# Interface edits in a minibinder against a ferric nitrobindin-like protein

The binder covers a face of β-strands and adjoining loops on the ferric nitrobindin-like protein of Beutenbergia cavernae, a surface that mixes hydrophobic, polar and charged side chains. All structures and binding changes described here are computational predictions, with no laboratory measurement behind them.

Target sequence: MTFAIPDDLAPEVYPLAWLLGRWRGPGFLAYPDIPERPVVVETEFTHDGGPYLAYASTTWLLDGELAGLDRPFDPEALAAGQLWAAESGYWRPVVGGPRRSAFGVVQEGSDTRTEPGGAEPDPAGRRAPSTEVEVLLAEPSGHVSVFVGSVRGPRIDLATDLVARTSTAAEVTAATRMYGLVQGDLMWATDLAAFGHEMQSYSSGRLARMA

Starting binder, a helical protein of 93 residues: MDEERFLAELQEIGREFSESPGSRRIRFLFASVMLFAYLKGKRYSEEEREEILSRLREKFREASERSSPEERFRVLRELKEGFRNDEDDLDFL

A model of the two together, with the target as the first chain:
Amino acid sequence: MTFAIPDDLAPEVYPLAWLLGRWRGPGFLAYPDIPERPVVVETEFTHDGGPYLAYASTTWLLDGELAGLDRPFDPEALAAGQLWAAESGYWRPVVGGPRRSAFGVVQEGSDTRTEPGGAEPDPAGRRAPSTEVEVLLAEPSGHVSVFVGSVRGPRIDLATDLVARTSTAAEVTAATRMYGLVQGDLMWATDLAAFGHEMQSYSSGRLARMA
Amino acid sequence: MDEERFLAELQEIGREFSESPGSRRIRFLFASVMLFAYLKGKRYSEEEREEILSRLREKFREASERSSPEERFRVLRELKEGFRNDEDDLDFL
Repeated sequence: MTFAIPDDLAPEVYPLAWLLGRWRGPGFLAYPDIPERPVVVETEFTHDGGPYLAYASTTWLLDGELAGLDRPFDPEALAAGQLWAAESGYWRPVVGGPRRSAFGVVQEGSDTRTEPGGAEPDPAGRRAPSTEVEVLLAEPSGHVSVFVGSVRGPRIDLATDLVARTSTAAEVTAATRMYGLVQGDLMWATDLAAFGHEMQSYSSGRLARMA
Repeated sequence: MDEERFLAELQEIGREFSESPGSRRIRFLFASVMLFAYLKGKRYSEEEREEILSRLREKFREASERSSPEERFRVLRELKEGFRNDEDDLDFL
């Protein structure tokens, strides 16, 4: 692990700090009536010092073939074709201390001068406490979603609490997501309930950290 | 075996399983199984990781002998859910 927590990062997001930066890599998707398609994904997590991370992710159909998700792969060589999906929003931890407002901060006893130390997160998550996380997403496809879940070490589990959609948006009713660090890569798996189908596997991928 | 070797063995199993005739949905679903198995397996001893791999190879061999794409898919779904479970429990293998 070669990154360090930025000095100006809010302590509330320390359990998510390993997400910070830009990520790119291959994936696959498939669903009933959607044949398996290789994709390339770019994802970015940023911060402004508030108790949340800003998030954006874009998925394109891969222009080319993909044998699998194993290394080696060159994330920059993956050619993006047709746009498939995009989303952006915020990841916000739910902590037991004084709560910050959506756009303001009321802090009691919090101290940003304390460095979290050089210790790495427990990759297995067996000893790490679980921190509740809420994720707020908007998608150009016409969906707005609230995910709830948790982070424990290198593992994040999310499920939709609410999916709202416009009258012209595709019929998506629920989703789950899992993210994990695998030897420095961010892997993910998504399940989807859509188009009258019950929750089932939809996509997975492996993202390399970009320089 | 250590974590690096454990991941390499998981990936080899995936390649072997994917080379069999079957559902076009196998590759991405196995990627999910690999992710969950790797993350769960890191919580176990080096000896237990070898047992996890041994049991996985047996389950995949049995699924491949059935030749049904639906049976292979069902096995992968069951494994994914078992490995997703955050408890220290391997009874699903």

Each round edits the parent sequence, meaning the best binder so far, and is judged against it. Edited residues always belong to the binder.

## The strand face and its rim

Round 1 changes Phe28 to Tyr and Tyr44 to Gln. Binder Phe28 lies against target Phe28, Ala30 and Ser201 to Ser203, while Tyr44 has no stable partner. By prediction, the pair probably makes no difference to binding, and it is not kept. Tyr28 retains the same contacts, suggesting that either aromatic ring serves.

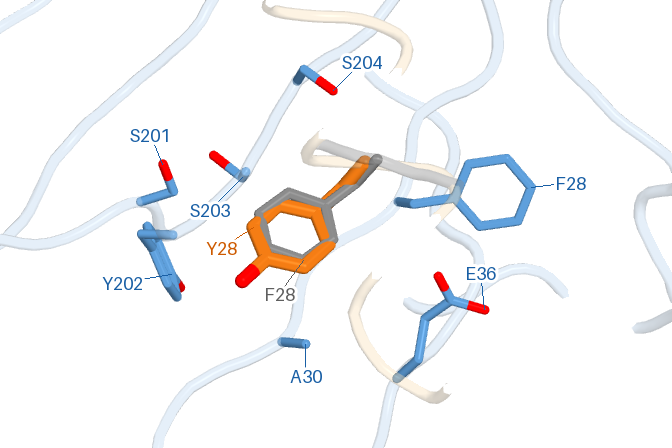
Phe28 to Tyr, with the old side chain gray, the new one orange, and target residues including Phe28, Ala30 and Ser204 blue. Only one of the repeated predictions is pictured each time, with dashes for its possible hydrogen bonds; the text follows the consensus of the predictions, so the two can differ.

Round 2 changes Leu35 to Tyr and Arg77 to Glu. Leu35, in helix 2, rests on target Met178, Gly180, Met187 and Trp188; Arg77, in helix 4, has no lasting contact. The variant is predicted to be affinity-enhancing and becomes the parent sequence. In a shifted pose, Tyr35 meets target Val182 and Met187 and hydrogen-bonds to Arg206 and the Leu69 backbone. Glu77 hydrogen-bonds to target Ser201, despite nearby Asp191. Either set of polar bonds may contribute.

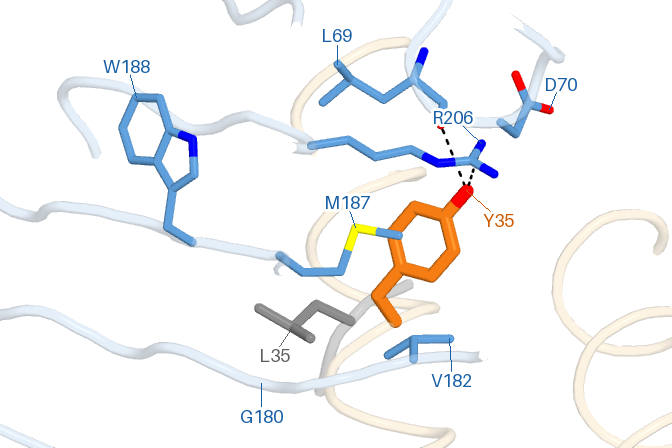
Leu35 to Tyr among target Leu69, Val182, Met187 and Arg206.

Round 3 changes Arg43 to Gly and Asp86 to Asn. Arg43 touches target Arg126 near Arg127 and Arg152, and Asp86 forms a salt bridge with that Arg152. The computed result is a probable wash, and the parent sequence stands. Both new residues only graze the target, so relief of repulsion may offset the lost bridge.

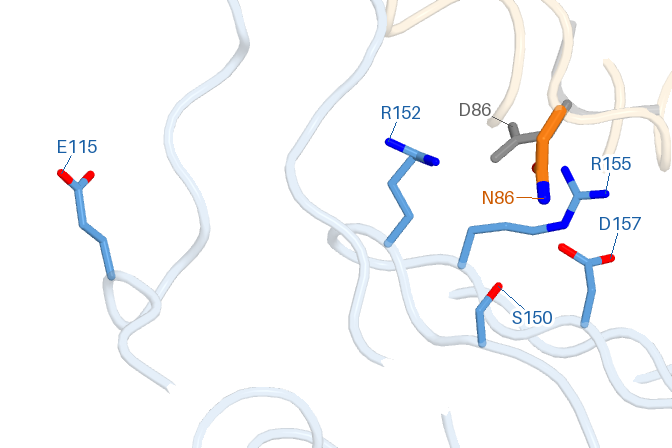
Asp86 to Asn near target Arg152, Arg155 and Asp157.

## Helix 2 across the strands

Round 4 changes Arg24 to Leu and Met34 to Val. Arg24 leans on target Phe28, and Met34 has no steady contact. The pair probably impairs modelled binding and is dropped. Leu24 still reaches target Phe28 and Val34 gains no partner, so their contacts do not explain the decline.

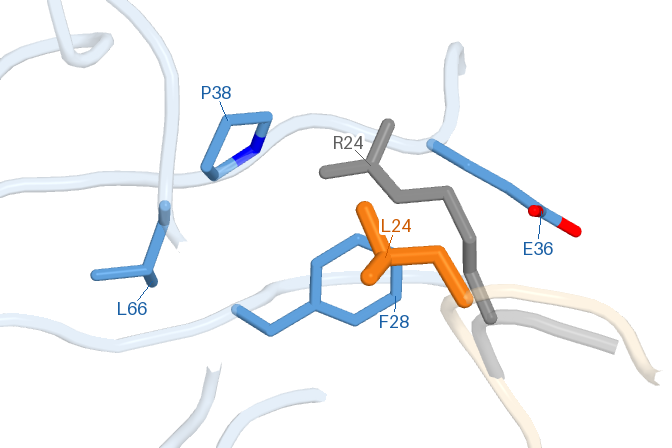
Arg24 to Leu beside target Phe28, Glu36, Pro38 and Leu66.

Round 5 changes Ser18 to Gly, Leu29 to Ser, Ser32 to Thr and Tyr35 to Leu. Only Tyr35 is firmly engaged, with target Leu69, Val182, Met187 and Arg206. The variant is computed to be affinity-lowering and is set aside. The pose moves, Thr32 hydrogen-bonds to target Ser204, and Leu35 resumes its original contacts. Losing the tyrosine is a plausible cause, though it is not isolated.

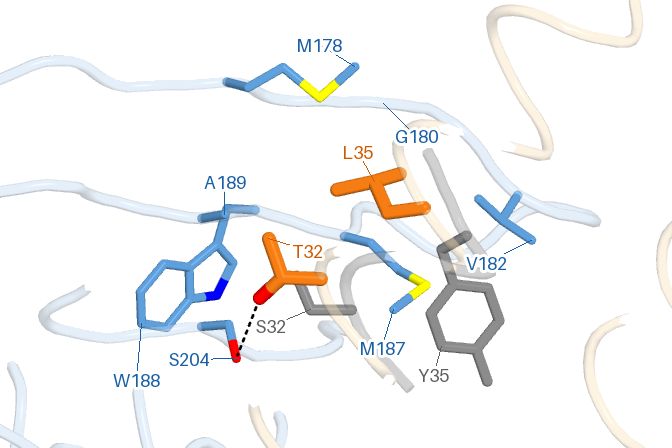
Tyr35 to Leu and Ser32 to Thr against target Met178, Met187, Ala189 and Ser204.

Round 6 changes Leu29 to Met and Leu39 to Phe. Leu29 brushes target Ser201, and Leu39 covers target Gly180 and Val182. The prediction is a probable impairment, so neither is kept. Met29 settles on target Ser201 and Phe39 spreads to target Arg155, Met178 and Leu181, but Tyr35 loses its bond to target Arg206. The bulkier ring may unseat the helix.

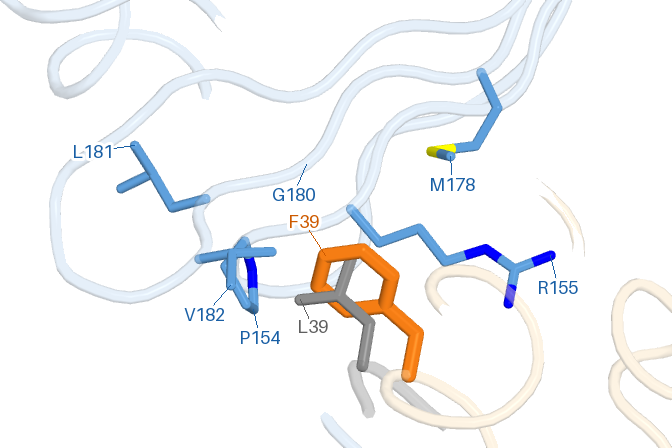
Leu39 to Phe beside target Arg155, Met178, Gly180 and Val182.

Round 7 changes Leu7 to Ser, Phe28 to Arg, Leu39 to Met and Lys80 to Thr. The first three make packing contacts that include target Gln183, Leu69 and Val182, respectively, and Lys80 pairs with target Asp191. The set probably impairs predicted binding severely and is discarded. No reliable pose emerges, perhaps because hydrophobic packing and a salt bridge are removed together.

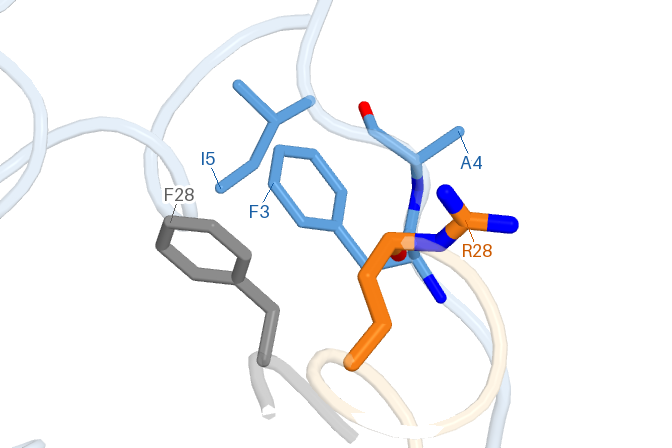
Phe28 to Arg, with the old binder laid onto the new pose, near target Phe3, Ala4 and Ile5.

Round 8 changes Gln11 to Arg, in helix 1, and Ser32 to Asn. Gln11 skims target Asp70, and Ser32 lightly meets target Ala189 and Ser204. The variant is predicted to be strongly affinity-lowering and is rejected. The binder cannot be placed with confidence, so contacts cannot show which edit is responsible.

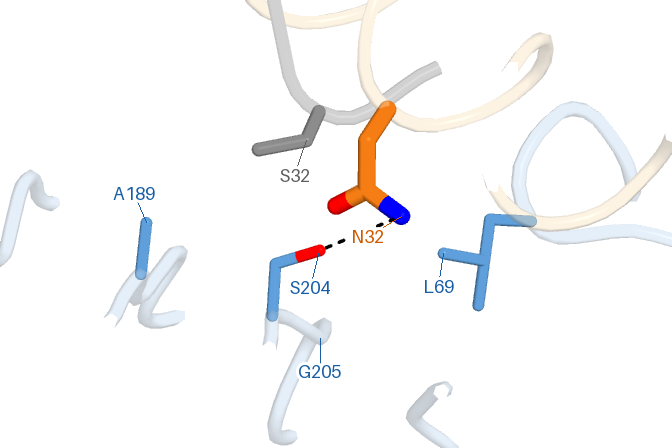
Ser32 to Asn near target Leu69, Ala189, Ser204 and Gly205.

Round 9 changes Tyr35 to Leu and Asp86 to Gly. Tyr35 hydrogen-bonds to target Leu69 and Arg206, while Asp86 pairs with target Arg152. The modelled effect is a probable impairment, and the parent sequence remains. Leu35 contacts target Met178, Met187 and Trp188, and Gly86 disengages. A second decline with leucine suggests that tyrosine suits this site better.

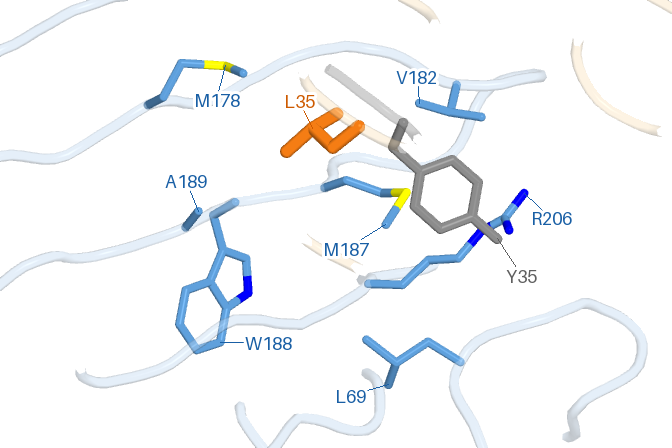
Tyr35 to Leu among target Leu69, Met178, Met187 and Arg206.

## The ends of helix 2 and the arginine patch

Round 10 changes Arg24 to Leu, Ser32 to Ile, Val33 to Ile and Arg43 to Asp. Arg24 touches target Phe28, Ser32 grazes target Ala189 and Ser204, Val33 has no partner, and Arg43 faces target Arg126, Arg127 and Arg152. The set probably improves computed binding slightly, and all four edits enter the parent sequence. Ile32 rests on target Ser204, and Asp43 forms salt bridges with target Arg127 and Arg152. Turning repulsion into attraction may help, but no single edit can be credited.

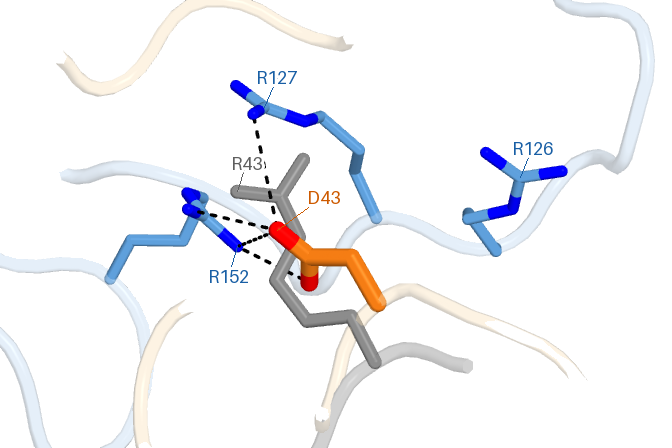
Arg43 to Asp facing target Arg126, Arg127 and Arg152.

Round 11 changes Arg25 to Tyr and Lys42 to Phe. Arg25 lies on target Phe28 and Ala30 and pairs with Glu36; Lys42 touches target Pro154. The variant is modelled as strongly affinity-lowering and is dropped. Both rings keep the old neighbors, but the salt bridges from binder position 25 to target Glu36 and from Asp43 to target Arg127 disappear. These changes hardly explain so large a fall; aromatic bulk may be poorly tolerated.

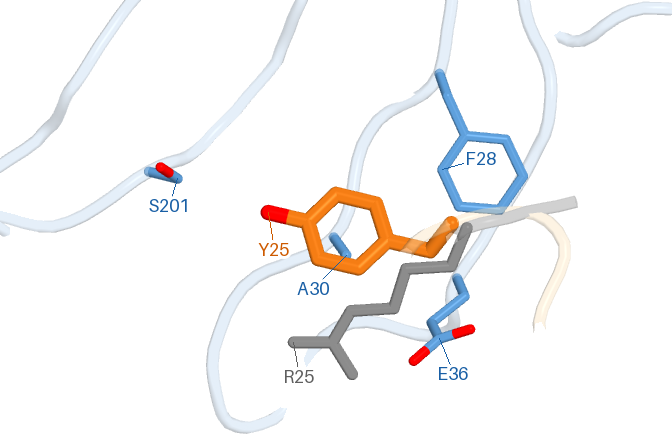
Arg25 to Tyr beside target Phe28, Ala30, Glu36 and Ser201.

Round 12 changes Leu24 to Val and Arg25 to Val. Both old residues touch target Phe28, and Arg25 also reaches target Ala30 and Glu36. The prediction is a probable wash, and neither is adopted. Val24 keeps target Phe28 and Val25 keeps only target Ala30, implying that the bridge to Glu36 is dispensable.

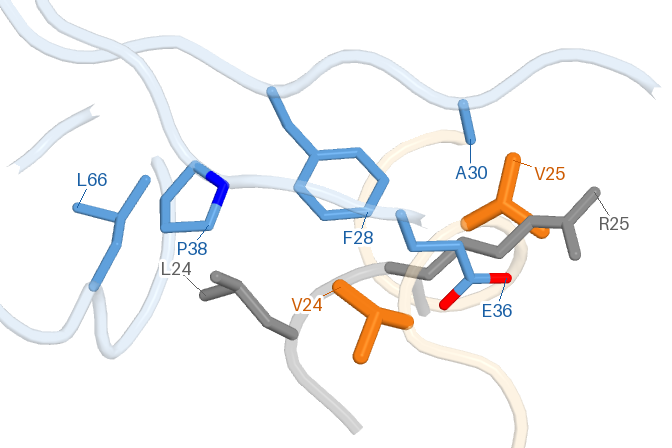
Arg25 to Val and Leu24 to Val near target Phe28, Ala30 and Glu36.

Round 13 changes Ala31 to Phe, Met34 to Val, Leu39 to Phe and Asp86 to Asn. Ala31 touches target Leu69, Met34 has no partner, Leu39 covers the area around target Gly180, and Asp86 bridges to target Arg127, Arg152 and Arg155. The set probably impairs predicted binding and is not kept. Phe31 extends to target Asp70, Met187 and Arg206, Phe39 trades target Met178 for Arg155, and Asn86 lets go. The larger rings may fit less well, although the cause is unresolved.

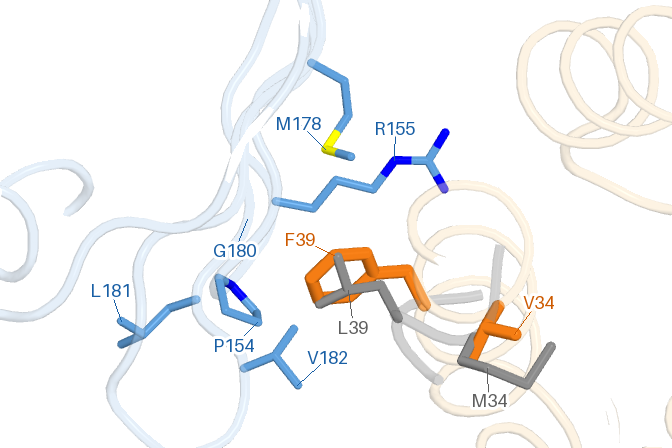
Leu39 to Phe and Met34 to Val with target Pro154, Arg155, Met178 and Val182.

Round 14 changes Leu24 to Ile and Asp86 to Asn. Leu24 rests on target Phe28, and Asp86 engages the same target arginines close to Asp157. The variant is computed to be affinity-preserving, leaving the parent sequence unchanged. Ile24 holds its contact while Asn86 has none. The lost bridges may be worth little, given the neighboring like charge.

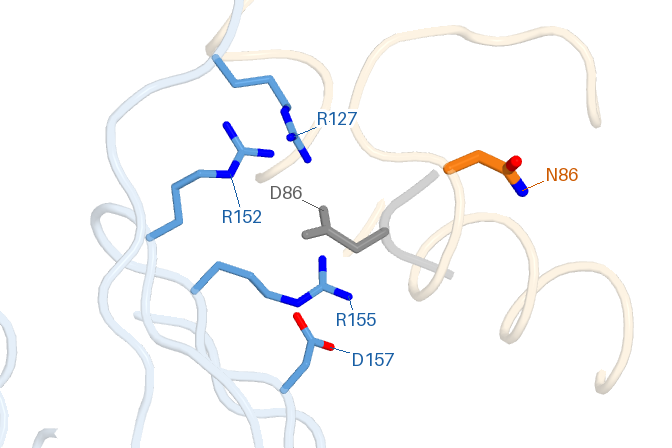
Asp86 to Asn near target Arg127, Arg152, Arg155 and Asp157.

## The hydrophobic center and its charged flanks

Round 15 changes Tyr35 to Phe and Phe60 to Leu. Tyr35 sits on target Val182 and Met187, while Phe60, in helix 3, has no stable target contact. The modelled result is a probable large impairment, and the pair is discarded. No dependable pose is found. The missing hydroxyl may matter, although its hydrogen bonds come and go between structures, or Leu60 may disturb the binder's fold.

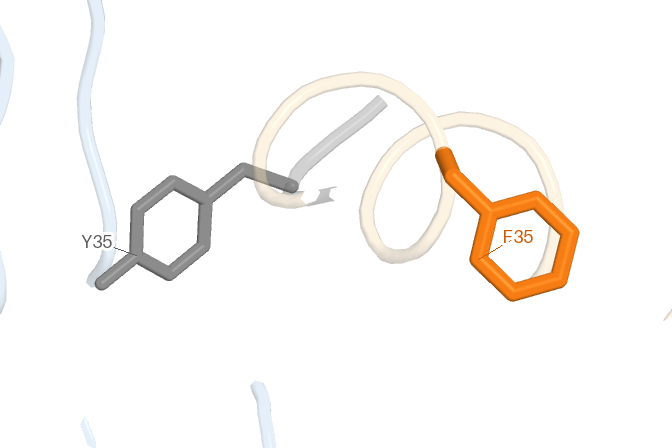
Tyr35 to Phe, with the old binder laid onto the new pose and no target residue close enough to draw.

Round 16 changes Gln11 to Arg, Asp43 to Lys, Glu77 to Arg and Asn85 to Gly. Asp43 pairs with target Arg127 and Arg152, Glu77 hydrogen-bonds to target Ser201, and the other two make only glancing contact. The set probably impairs computed binding greatly and is rejected. The binder's placement becomes uncertain, plausibly because added positive charge opposes an arginine-rich surface.

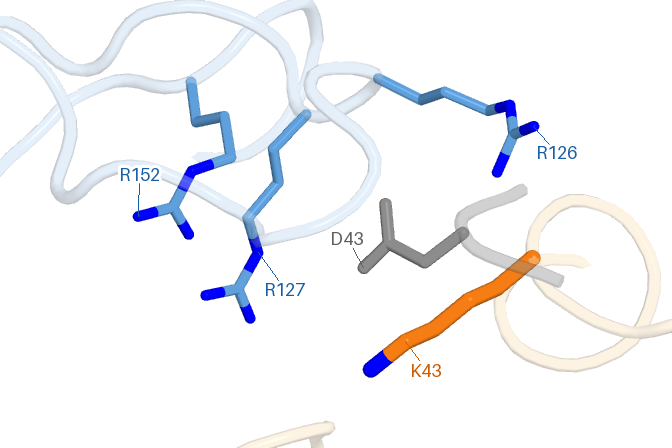
Asp43 to Lys with target Arg126, Arg127 and Arg152.

Round 17 changes Asp43 to Trp and Asp86 to Gln. Both aspartates form salt bridges with target Arg127 and Arg152. The predicted effect is a probable wash, and the parent sequence stays. Trp43 lies against target Arg126 and Arg152, and Gln86 hydrogen-bonds to target Arg152 and Asp157. Packing and neutral hydrogen bonds apparently can replace the charge pairs.

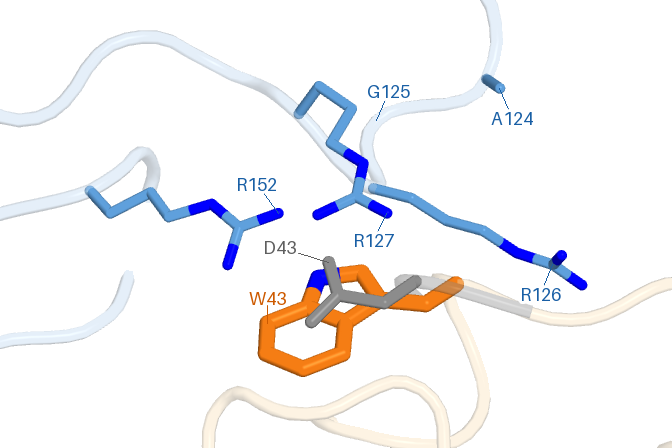
Asp43 to Trp against target Arg126, Arg127 and Arg152.

Round 18 changes Gln11 to Glu and Asp89 to Ser. Gln11 just reaches target Gln183, and the loop residue Asp89 has no steady partner. The variant is predicted to be slightly affinity-enhancing, and both edits are kept. Glu11 forms a salt bridge with target Arg206, while Ser89 stays unengaged. The bridge is a plausible reason, though the edits are not tested separately.

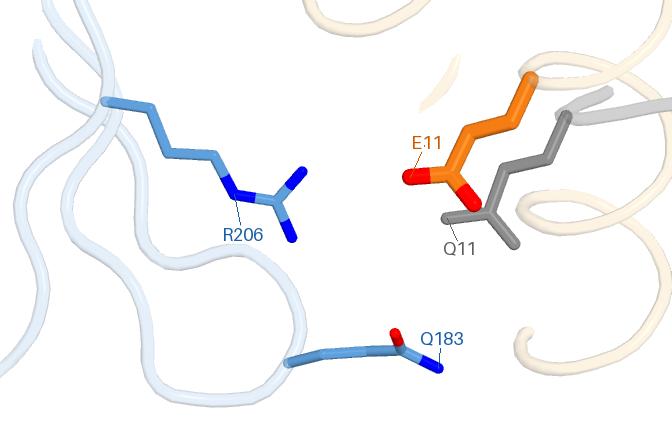
Gln11 to Glu beside target Gln183 and Arg206.

## The whole interface

The round 18 variant is the best overall, with a confidently modelled interface and far better predicted binding than the start. It carries the edits of rounds 2, 10 and 18.

Final binder sequence: MDEERFLAELEEIGREFSESPGSLRIRFLFAIIMYFAYLKGKDYSEEEREEILSRLREKFREASERSSPEERFRVLEELKEGFRNDEDSLDFL

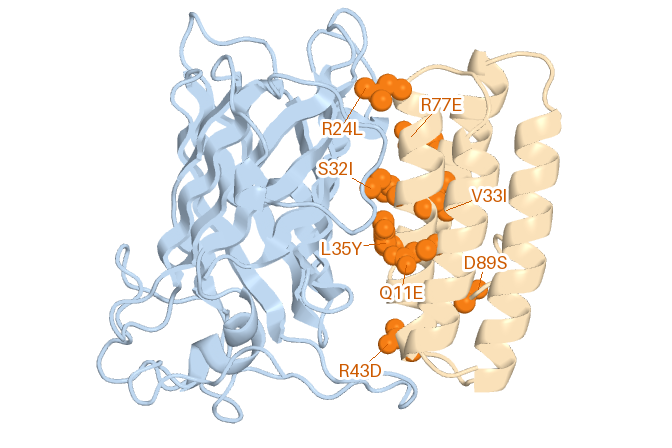
The final complex, with the target pale blue, the binder pale orange, and side chains that differ from the start as orange spheres.

The predictions favor a hydrophobic face on helix 2. Binder Phe28 covers target Phe28, Leu66 and Leu69, while binder Ile32, Phe36 and Leu39 cover the strands around target Ser204, Ala189 and Met178. Position 35 appears best served by tyrosine, whose ring meets target Val182 and Met187 and whose hydroxyl can reach Arg206.

Around that face, they favor acidic side chains near the target's arginines, with Glu11 at target Arg206 and Asp43 at target Arg127. On helix 4, Glu77 hydrogen-bonds to target Ser201 and Lys80 complements target Asp191. The rim is fairly permissive: binder positions 24 and 25 accept valine, and positions 43 and 86 accept tryptophan and glutamine together.

The predictions argue against leucine or phenylalanine at binder position 35, phenylalanine at 39, valine at 34, paired aromatic rings at 25 and 42, and added positive charge, particularly arginine at 11. Each of these cautions is inferred from variants carrying several edits.